# Antibody Fv design against an archaeal HicB family antitoxin

The target is a type II toxin-antitoxin system HicB family antitoxin from Archaea, possibly a single domain of it: MVRCIYAYTVEKLYDNYIVYFPDVNGCEAIIPSKFDILGVASTILGDHLSYLLKSNTQIPNPKYKPRPKTLDNIVDITFD

The starting Fv, with the heavy and light chains each numbered sequentially: VH: QVQLQQSGAELAKPGASVNLSCKASGYNFFTYEIHWVKQRPGQGLEWIGYILPFLGDISYNQQFKDKATLTADKSSSTAYMQLSRLTYEDSSVYYCARLEIIREHRSAVLDVWGTGTTVTVSS VL: DVLMTQIPLSLPVSLGDQASISCRSSQNLVDSDGDNEVEWYLQKPGQSPKLLIYKASKRASGVPDRFSGSGSGTDFTLKISRVEAEDLGVYYCFQGLYLPPTFGSGTKLEIK

Structure prediction before any mutation:
Amino acid sequence: MVRCIYAYTVEKLYDNYIVYFPDVNGCEAIIPSKFDILGVASTILGDHLSYLLKSNTQIPNPKYKPRPKTLDNIVDITFD
Amino acid sequence: QVQLQQSGAELAKPGASVNLSCKASGYNFFTYEIHWVKQRPGQGLEWIGYILPFLGDISYNQQFKDKATLTADKSSSTAYMQLSRLTYEDSSVYYCARLEIIREHRSAVLDVWGTGTTVTVSS
Amino acid sequence: DVLMTQIPLSLPVSLGDQASISCRSSQNLVDSDGDNEVEWYLQKPGQSPKLLIYKASKRASGVPDRFSGSGSGTDFTLKISRVEAEDLGVYYCFQGLYLPPTFGSGTKLEIK
């Protein structure tokens, strides 16, 4: 069982947000602003890590830190 | 390589329905919007709508709200569009396209397009 | 709906010529960040559309630098500095700033 904390960045695009995980290649989405960003970011990360595991891709080490005074945040995730 | 492979040509009668497929490969299908576009023979492009698979978020052009139904299946990485109550005006090529993110410029663009499916409605 | 008006509808050229295609929108396409939200697509005969330009002036990956986009507000231009045979097809401008997204009527670039 492995527990990791990955940060995501948030950029506004009109009525949407661009959510991106700098440490997780290809883990990104455009999310309508009506949705809860943290909940959706958690779902995106979990799905993408499962995708990487099925592809036998090494799970990346988290290095990025959220930018202060932004919508950046973290996702705390546990996987086997 | 990122690809969108669309189903083959459809021949249908007026009043029928057809189901068009758009199979994604080379990327994580679940988290990107799939957009649908209509092109009538010798004419321009009309936006139909999009689906965001992981949220089930769907938006339709008002002109197509009662014509098109968008769905997605995560396990097969396939987006679907059903066209109902077909008329001769529905005879067209239909494209799916993925909304790509260009983070450096905070942009979203239809960069990967499917191969297109020709629908012919005739008696 | 935002109307995207393209001029000309047909543009006959000789190889090596400069080509210029105009697109005018019925609404201002400047977003809240000051960017012009216009894209240009090329559809070659028998192929799917391909992105050339986004945000009015930025070239998509792999697009030759003979393609350039410009303009602001409601007036936008695509230029091809030296037309090659592979550039022939129909060019569409596009806006996705307002729902529904809309395409221009198209400009067919063809040999004289």
């Amino acid at each position: 069982m492995v527990r990791c904390i990955y940060a995501y960045t948030v950029e506004k695009l009109y009525d949407n947000y661009i959510v991106y995980f700098p440490d997780v290649n290809g883990c990104e989405a455009i999310i309508p602003s009506k949705f809860d960003i943290l909940g959706v970011a958690s779902t995106i990360l979990g799905d993408h890590l499962s995708y990487l595991l099925k592809s036998n891709t090494q799970i990346p080490n988290p290095k990025y830190k959220p930018r202060p005074k932004t919508l950046d945040n973290i996702v705390d995730i546990t996987f086997d | 390589q990122v690809q969108l492979q669309q189903s083959g040509a459809e021949l249908a009668k007026p009043g029928a329905s057809v189901n068009l497929s758009c199979k994604a490969s080379g990327y994580n299908f679940f988290t990107y919007e799939i957009h649908w576009v209509k092109q009538r023979p010798g004419q321009g492009l009309e936006w139909i709508g999009y689906i965001l698979p992981f949220l089930g978020d769907i938006s339709y052009n008002q002109q197509f709200k009662d014509k098109a139904t968008l769905t997605a299946d995560k396990s097969s990485s396939t987006a679907y569009m059903q066209l109902s109550r077909l008329t001769y005006e529905d005879s067209s090529v239909y494209y799916c396209a993925r909304l790509e993110i260009i983070r450096e410029h905070r942009s979203a663009v239809l960069d990967v397009w499917g191969t297109g499916t020709t629908v012919t409605v005739s008696s | 709906d935002v109307l995207m008006t393209q001029i000309p509808l047909s543009l006959p050229v000789s190889l090596g010529d400069q080509a210029s295609i105009s697109c005018r929108s019925s609404q201002n396409l400047v977003d809240s960040d000051g960017d012009n939200e216009v894209e240009w697509y090329l559809q070659k005969p028998g192929q799917s559309p391909k992105l050339l330009i986004y945000k009015a002036s930025k070239r998509a990956s792999g697009v030759p630098d003979r393609f350039s986009g410009s303009g602001s507000g409601t007036d936008f231009t695509l230029k091809i500095s030296r037309v090659e045979a592979e550039d022939l097809g129909v060019y569409y401008c596009f806006q996705g700033l307002y729902l529904p997204p809309t395409f221009g009527s198209g400009t067919k670039l063809e040999i004289k």

All structures and outcomes here are predictions from a model, and none has been checked by experiment.

## CDR-L1 and the target's Tyr14 loop

Round 1 makes the substitution light p.Asp31Trp, and the result is predicted to bind more tightly than the starting design. In CDR-L1, the aspartate hydrogen-bonds to the target's Tyr14 and rests against it. Tryptophan gives up the hydrogen bond but keeps the contact, while heavy Arg103 in CDR-H3 newly reaches the target's Ile18.

A plausible explanation is that a broad indole ring covers a tyrosine better than a small carboxylate, which is also costly to strip of water. This design becomes the parent, the running best on which the next substitution is made.

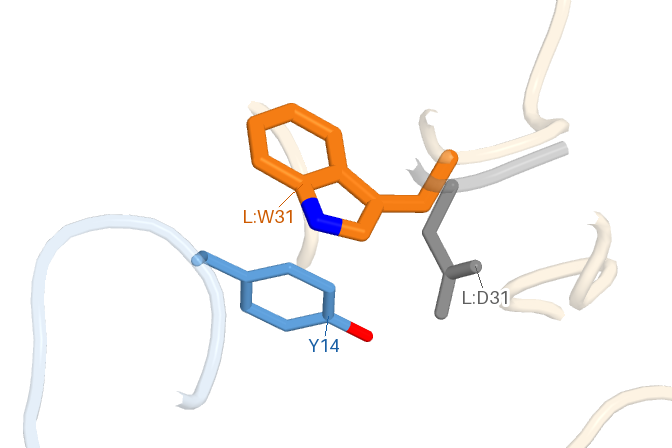
Light p.Asp31Trp beside the target's Tyr14, with the old side chain in gray, the new one in orange and target residues in blue. In every panel, a dashed line is a polar contact in that particular model; the description keeps to bonds found in a majority of the models.

## The heavy chain along the helix and the Phe35 loop

Round 2 combines heavy p.Phe30Ser + light p.Asp33Tyr, a pair that is more likely to bind than the parent, by the model. Heavy Phe30 in CDR-H1 lies against Asp47 of the target's helix, where a nonpolar ring has little to offer a carboxylate. Serine forms a hydrogen bond to it instead. Light position 33 makes no lasting contact with the target as either residue.

Elsewhere, heavy Leu55 picks up the target's Ile31 and light Trp31 picks up its Leu13, while heavy Thr31 leaves its Ile44. The serine's hydrogen bond is the most visible explanation, but the pair has to share the credit. Both substitutions carry forward.

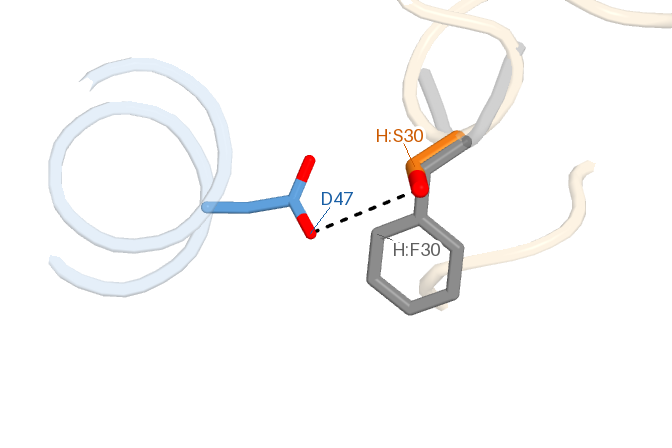
Heavy p.Phe30Ser and the target's Asp47.

With heavy p.Ser30Asp + heavy p.Leu55Val, round 3 is predicted to bind more weakly. Heavy Asp30 still touches the target's Asp47, but the hydrogen bond gives way to neighboring negative charges. In CDR-H2, heavy Leu55 spans the target's Ile31, Phe35 and Val40, whereas the shorter valine reaches only Phe35. Charge repulsion and reduced hydrophobic cover are both reasonable suspects, and this round cannot separate them. The parent stays.

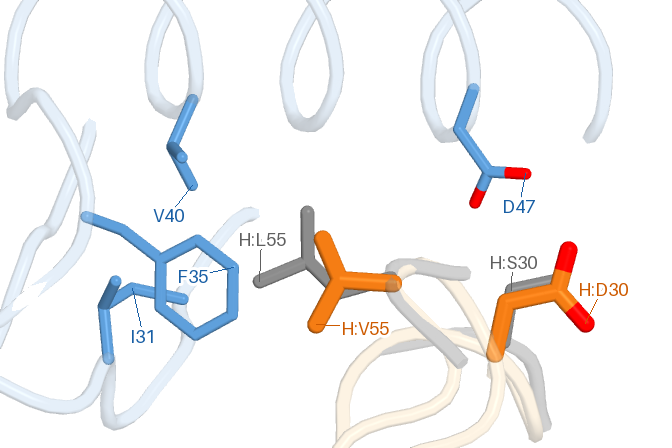
Heavy p.Ser30Asp + heavy p.Leu55Val, shown with target residues Ile31, Phe35, Val40 and Asp47.

Round 4, heavy p.Asp57Tyr, leaves predicted binding about where it was. The CDR-H2 aspartate forms a salt bridge with the target's Lys34 and touches its Phe35. Tyrosine trades the salt bridge for packing across the target's Pro32, Lys34 and Phe35. This loop seems to accept either a complementary charge or an aromatic surface at similar value. Heavy Asp57 is retained.

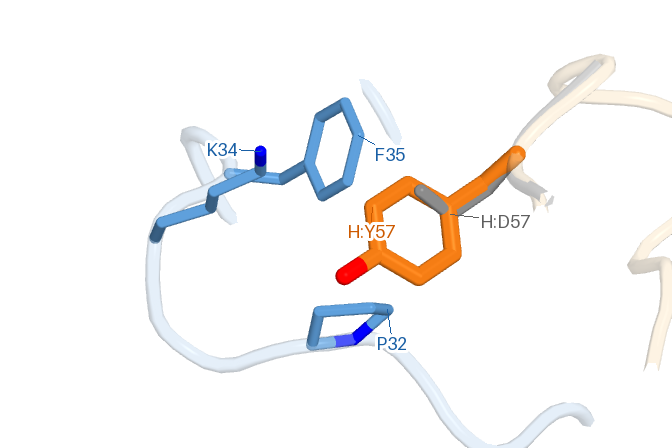
Heavy p.Asp57Tyr next to the target's Pro32, Lys34 and Phe35.

## Around the target's Leu13 and Tyr14

In round 5, light p.Trp31Val makes the Fv less likely to bind, by the model. The parent's tryptophan lies along the target's Lys12, Leu13 and Tyr14, and valine holds only Tyr14. Together with the aspartate result, this suggests that being nonpolar is not enough here: the side chain probably needs to be large enough to cover this stretch of the target. The tryptophan stays.

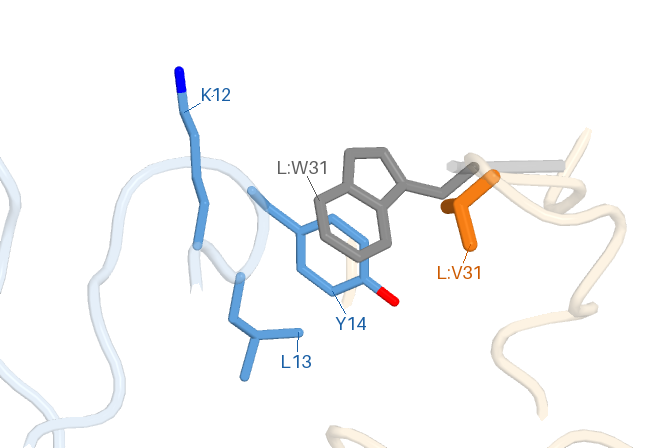
Light p.Trp31Val with Lys12, Leu13 and Tyr14 of the target.

Round 6 tries heavy p.Ala108Leu + light p.Leu97Ala, and the design is predicted to bind far more weakly. Heavy Ala108 in CDR-H3 only grazes the target's Leu13 and Ile30. Leucine makes fuller contact with both and with Ile18, and heavy Leu99 also settles against the target's Ile30. In CDR-L3, however, shortening light Leu97 to alanine removes its contact with the target's Tyr14. Heavy Phe54 and Leu55 also lose the target's Ile31, and light Trp31 loses its Leu13.

Uncovering Tyr14 may be costly, or the added CDR-H3 bulk may push the target out of its seat, or both. New hydrophobic contacts in one spot need not improve the whole interface, and neither substitution is kept.

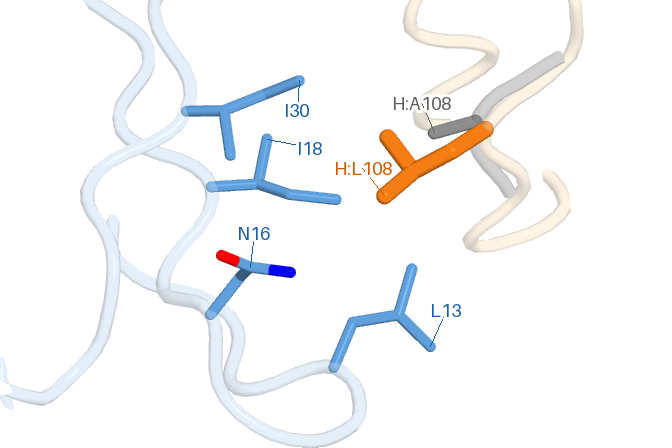
Heavy p.Ala108Leu among the target's Leu13, Asn16, Ile18 and Ile30.

## CDR-H1 and CDR-H2 on the helix face

Heavy p.Ser30His, in round 7, gives a design predicted to bind more weakly than the parent. The serine's hydrogen bond to the target's Asp47 disappears, and histidine merely brushes that residue. Heavy Thr31 regains the target's Ile44, but heavy Phe54 and Leu55 come away from its Ile31.

Histidine can donate a hydrogen bond in principle, so the difficulty is probably size or geometry. Because this is a single substitution, it gives direct support to serine at heavy position 30, which remains in the parent.

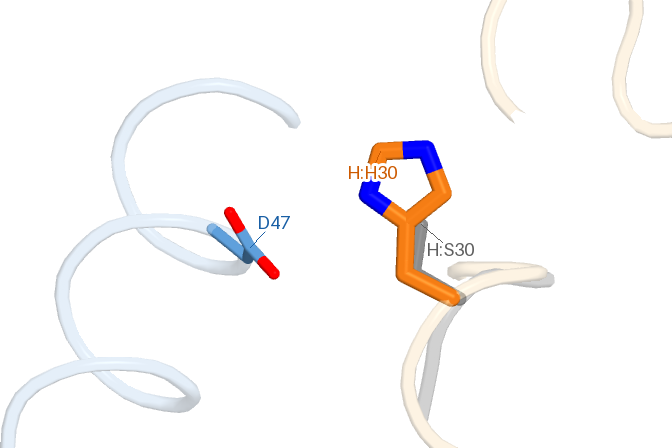
Heavy p.Ser30His facing the target's Asp47.

Round 8 introduces heavy p.Phe54Ile + light p.Ser32Asp, and by the model the Fv is more likely to bind. Heavy Phe54 in CDR-H2 touches the target's Ile31, Val40, Thr43 and Ile44. Isoleucine keeps Thr43 and Ile44, releases Ile31 and Val40, and adds Asp47, so its footprint moves along the helix. Light position 32 has no persistent contact with the target before or after.

A compact aliphatic side chain may fit the helix surface more comfortably than a flat ring. The contacts alone do not establish that, and an indirect effect of light Asp32 remains possible. The pair becomes part of the new parent.

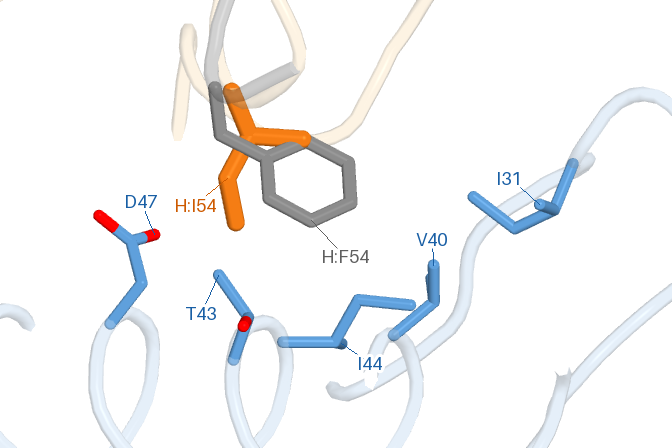
Heavy p.Phe54Ile with target residues Ile31, Val40, Thr43, Ile44 and Asp47.

The substitutions in round 9 are heavy p.Glu33Met + heavy p.Ile54Asn, and the design is far less likely to bind, by the model. Heavy Glu33 in CDR-H1 skims the target's Ile30, and methionine is similarly marginal against its Asn16, Ile30 and Pro32. Heavy Asn54 gives up the isoleucine's packing along the helix, leaving only a faint contact with the target's Ile44.

Although heavy Leu52 and Leu99 gain the target's Pro32 and Ile30 respectively, heavy Asn28 loses its hydrogen bonds to the target's Asp47 and His48 and its contact with Tyr51. A polar amide at heavy position 54 may loosen the hold on the whole helix, though the methionine could contribute too. The parent is unchanged.

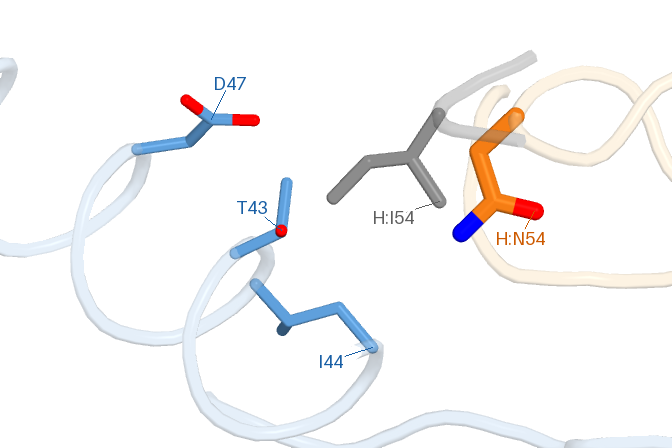
Heavy p.Ile54Asn beside Thr43, Ile44 and Asp47 of the target.

Round 10 tests heavy p.Leu55Met, which is predicted to bind about as tightly as the parent. Methionine keeps the leucine's contacts with the target's Phe35 and Val40 and drops the one with Ile31. That Ile31 contact therefore looks dispensable at this position. A nonpolar side chain long enough to bridge Phe35 and Val40 may be what counts, which would also fit the valine in round 3. Leucine is kept.

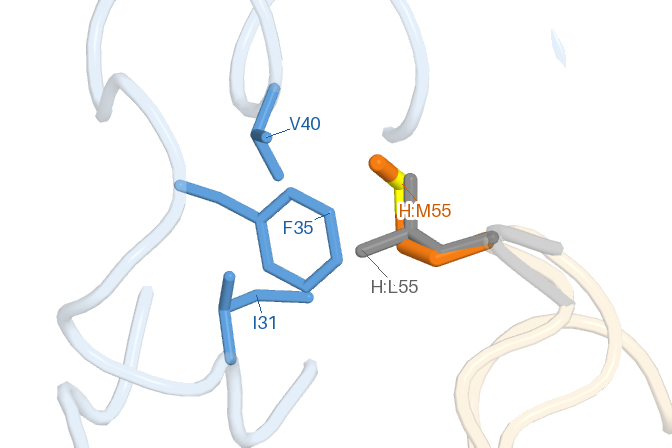
Heavy p.Leu55Met near the target's Ile31, Phe35 and Val40.

For round 11, heavy p.Asn28Ser + heavy p.Ser107Trp, the prediction is much weaker binding. The amide of heavy Asn28 in CDR-H1 hydrogen-bonds to the target's Asp47 and His48. Serine still lies against the target's His48 and Tyr51 but makes neither bond. In CDR-H3, heavy Ser107 sits at the fringe of the target's Leu13, and tryptophan instead leans on its Tyr14.

The backbone of heavy Tyr27 gains a hydrogen bond to the target's Tyr51, and heavy Thr31 touches its Ile44, but heavy Glu100 ends up near the like-charged target Glu28. The lost asparagine bonds and an unfavorable shift of CDR-H3 could each explain the drop. Both substitutions are discarded.

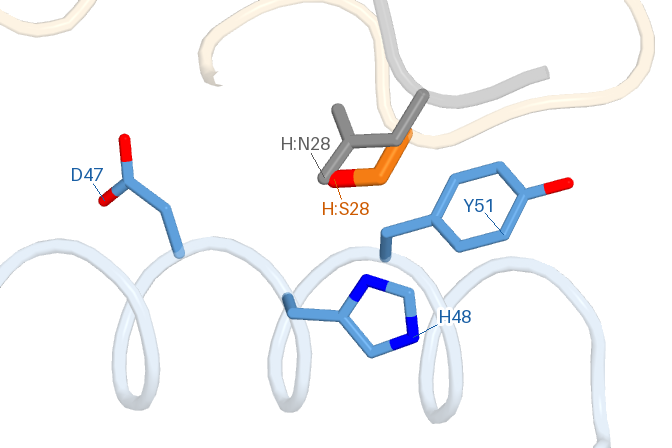
Heavy p.Asn28Ser with the target's Asp47, His48 and Tyr51.

## Across the strands and the helix

Round 12 pairs heavy p.Leu99Glu + heavy p.Arg106Asn, both in CDR-H3, and is predicted to bind far more weakly. Heavy Arg106 lies against the target's Glu11 and hydrogen-bonds to the backbone of its Lys12. The shorter, neutral asparagine loses these interactions and touches the target's Leu13 and Tyr14 instead. Heavy position 99 has only glancing contact with the target's Ile30 as either residue.

Together the substitutions make the loop more negative near strands that carry the target's Glu11 and Glu28, and they put a carboxylate beside a hydrophobic residue. Either effect could hurt, and the parent stands.

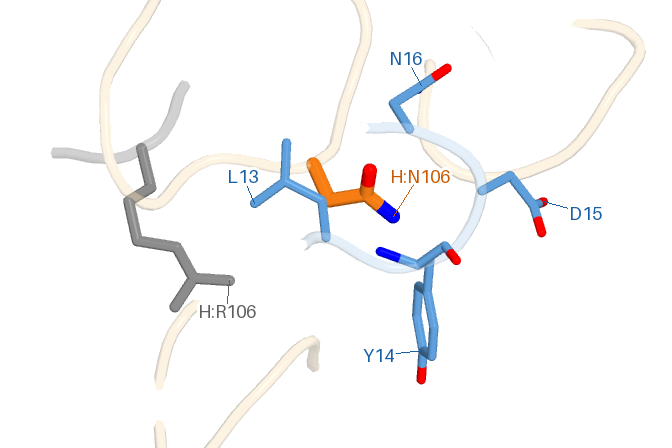
Heavy p.Arg106Asn, with the old binder laid onto the new pose, beside the target's Leu13, Tyr14, Asp15 and Asn16.

Heavy p.Ile54Leu in round 13 is about as likely to bind as the parent, by the model. Leucine meets the same target residues as isoleucine: Thr43, Ile44 and Asp47. The site appears to accept a medium-sized aliphatic side chain wherever it branches. Isoleucine carries on.

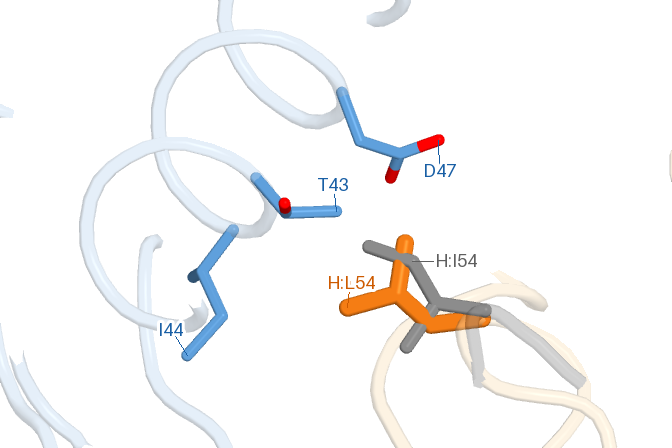
Heavy p.Ile54Leu against the target's Thr43, Ile44 and Asp47.

Round 14 makes heavy p.Leu52Phe, with no clear change in predicted binding. The CDR-H2 leucine only loosely approaches the target's Ile30, Ile31 and Pro32, and phenylalanine is no more engaged with its Ala29 and Ile30. Heavy Thr31 loses its hydrogen bond to the backbone of the target's Glu28, and heavy Leu55 loses the target's Ile31. The contacts do not explain why those losses cost so little. The parent keeps leucine.

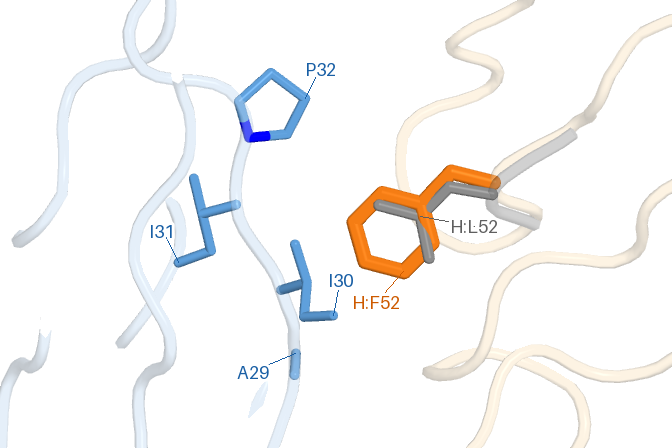
Heavy p.Leu52Phe near target residues Ala29, Ile30, Ile31 and Pro32.

In round 15, heavy p.Asn28Ile + heavy p.Leu99Ala yields a design that is far less likely to bind, by the model. Its placement on the target is too uncertain for new contacts to be read. In the parent, heavy Asn28 bonds to the target's Asp47 and His48 and rests on His48 and Tyr51, while heavy Leu99 is only just within reach of its Ile30.

An isoleucine side chain cannot make those hydrogen bonds, and alanine might leave CDR-H3 less well supported. Both ideas are inferences from chemistry, and neither substitution is adopted.

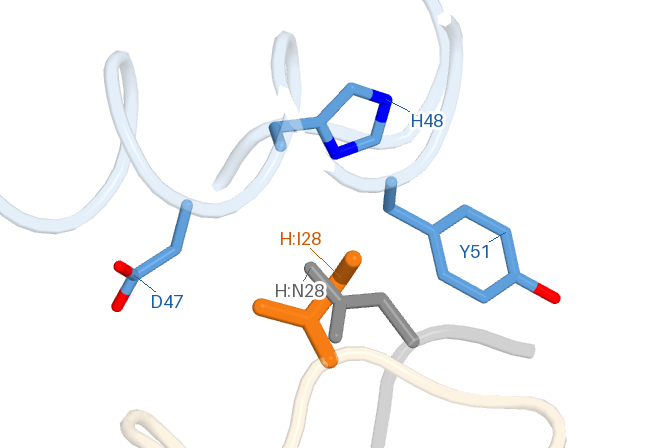
Heavy p.Asn28Ile with the target's Asp47, His48 and Tyr51.

## The whole complex

The best design is the one from round 8, carrying heavy p.Phe30Ser + heavy p.Phe54Ile + light p.Asp31Trp + light p.Ser32Asp + light p.Asp33Tyr. It is predicted to bind far more tightly than the starting Fv, and the model is confident in its interface.

Its sequence: VH: QVQLQQSGAELAKPGASVNLSCKASGYNFSTYEIHWVKQRPGQGLEWIGYILPILGDISYNQQFKDKATLTADKSSSTAYMQLSRLTYEDSSVYYCARLEIIREHRSAVLDVWGTGTTVTVSS VL: DVLMTQIPLSLPVSLGDQASISCRSSQNLVWDYGDNEVEWYLQKPGQSPKLLIYKASKRASGVPDRFSGSGSGTDFTLKISRVEAEDLGVYYCFQGLYLPPTFGSGTKLEIK

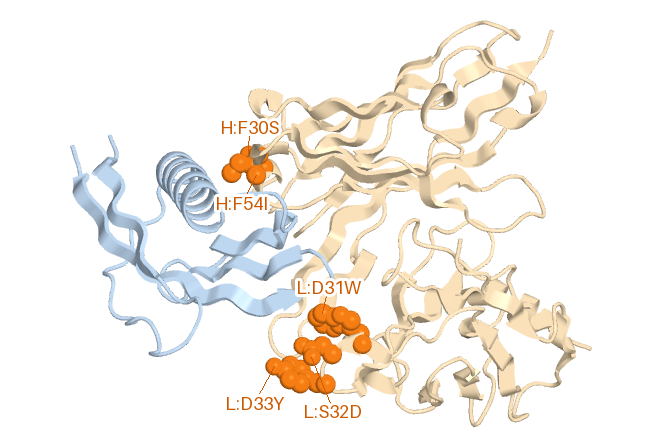
The final complex, with the target in pale blue, the binder in pale orange and side chains that differ from the start as orange spheres.

## What this target wants from a binder

At the target's Asp47 and His48, the predictions favor small hydrogen-bonding partners: asparagine at heavy 28 and serine at heavy 30. Further along that surface they favor nonpolar cover, with isoleucine or leucine at heavy 54 and leucine or methionine at heavy 55. Heavy 57 can meet the target's Lys34 and Phe35 with aspartate or tyrosine.

Around the target's Tyr14, the favored arrangement is a large aromatic at light 31, supported by light Glu37 and Leu97. On the strands, heavy Ile101 covers the target's Ile18 and Ile30, heavy Arg106 reaches its Glu11 and Lys12, and heavy Thr31, Tyr32 and Arg103 engage its Glu28. Apart from Arg106, these strand contacts come from residues that were never substituted, so their importance is inferred from the structure.

The clearest things to avoid are histidine at heavy 30 and a small side chain at light 31. Paired substitutions also warn, less specifically, against an acid facing the target's Asp47, a polar residue at heavy 54, shortening heavy Leu55 or light Leu97, and replacing heavy Asn28. The same caution applies to making CDR-H3 bulkier or more negative.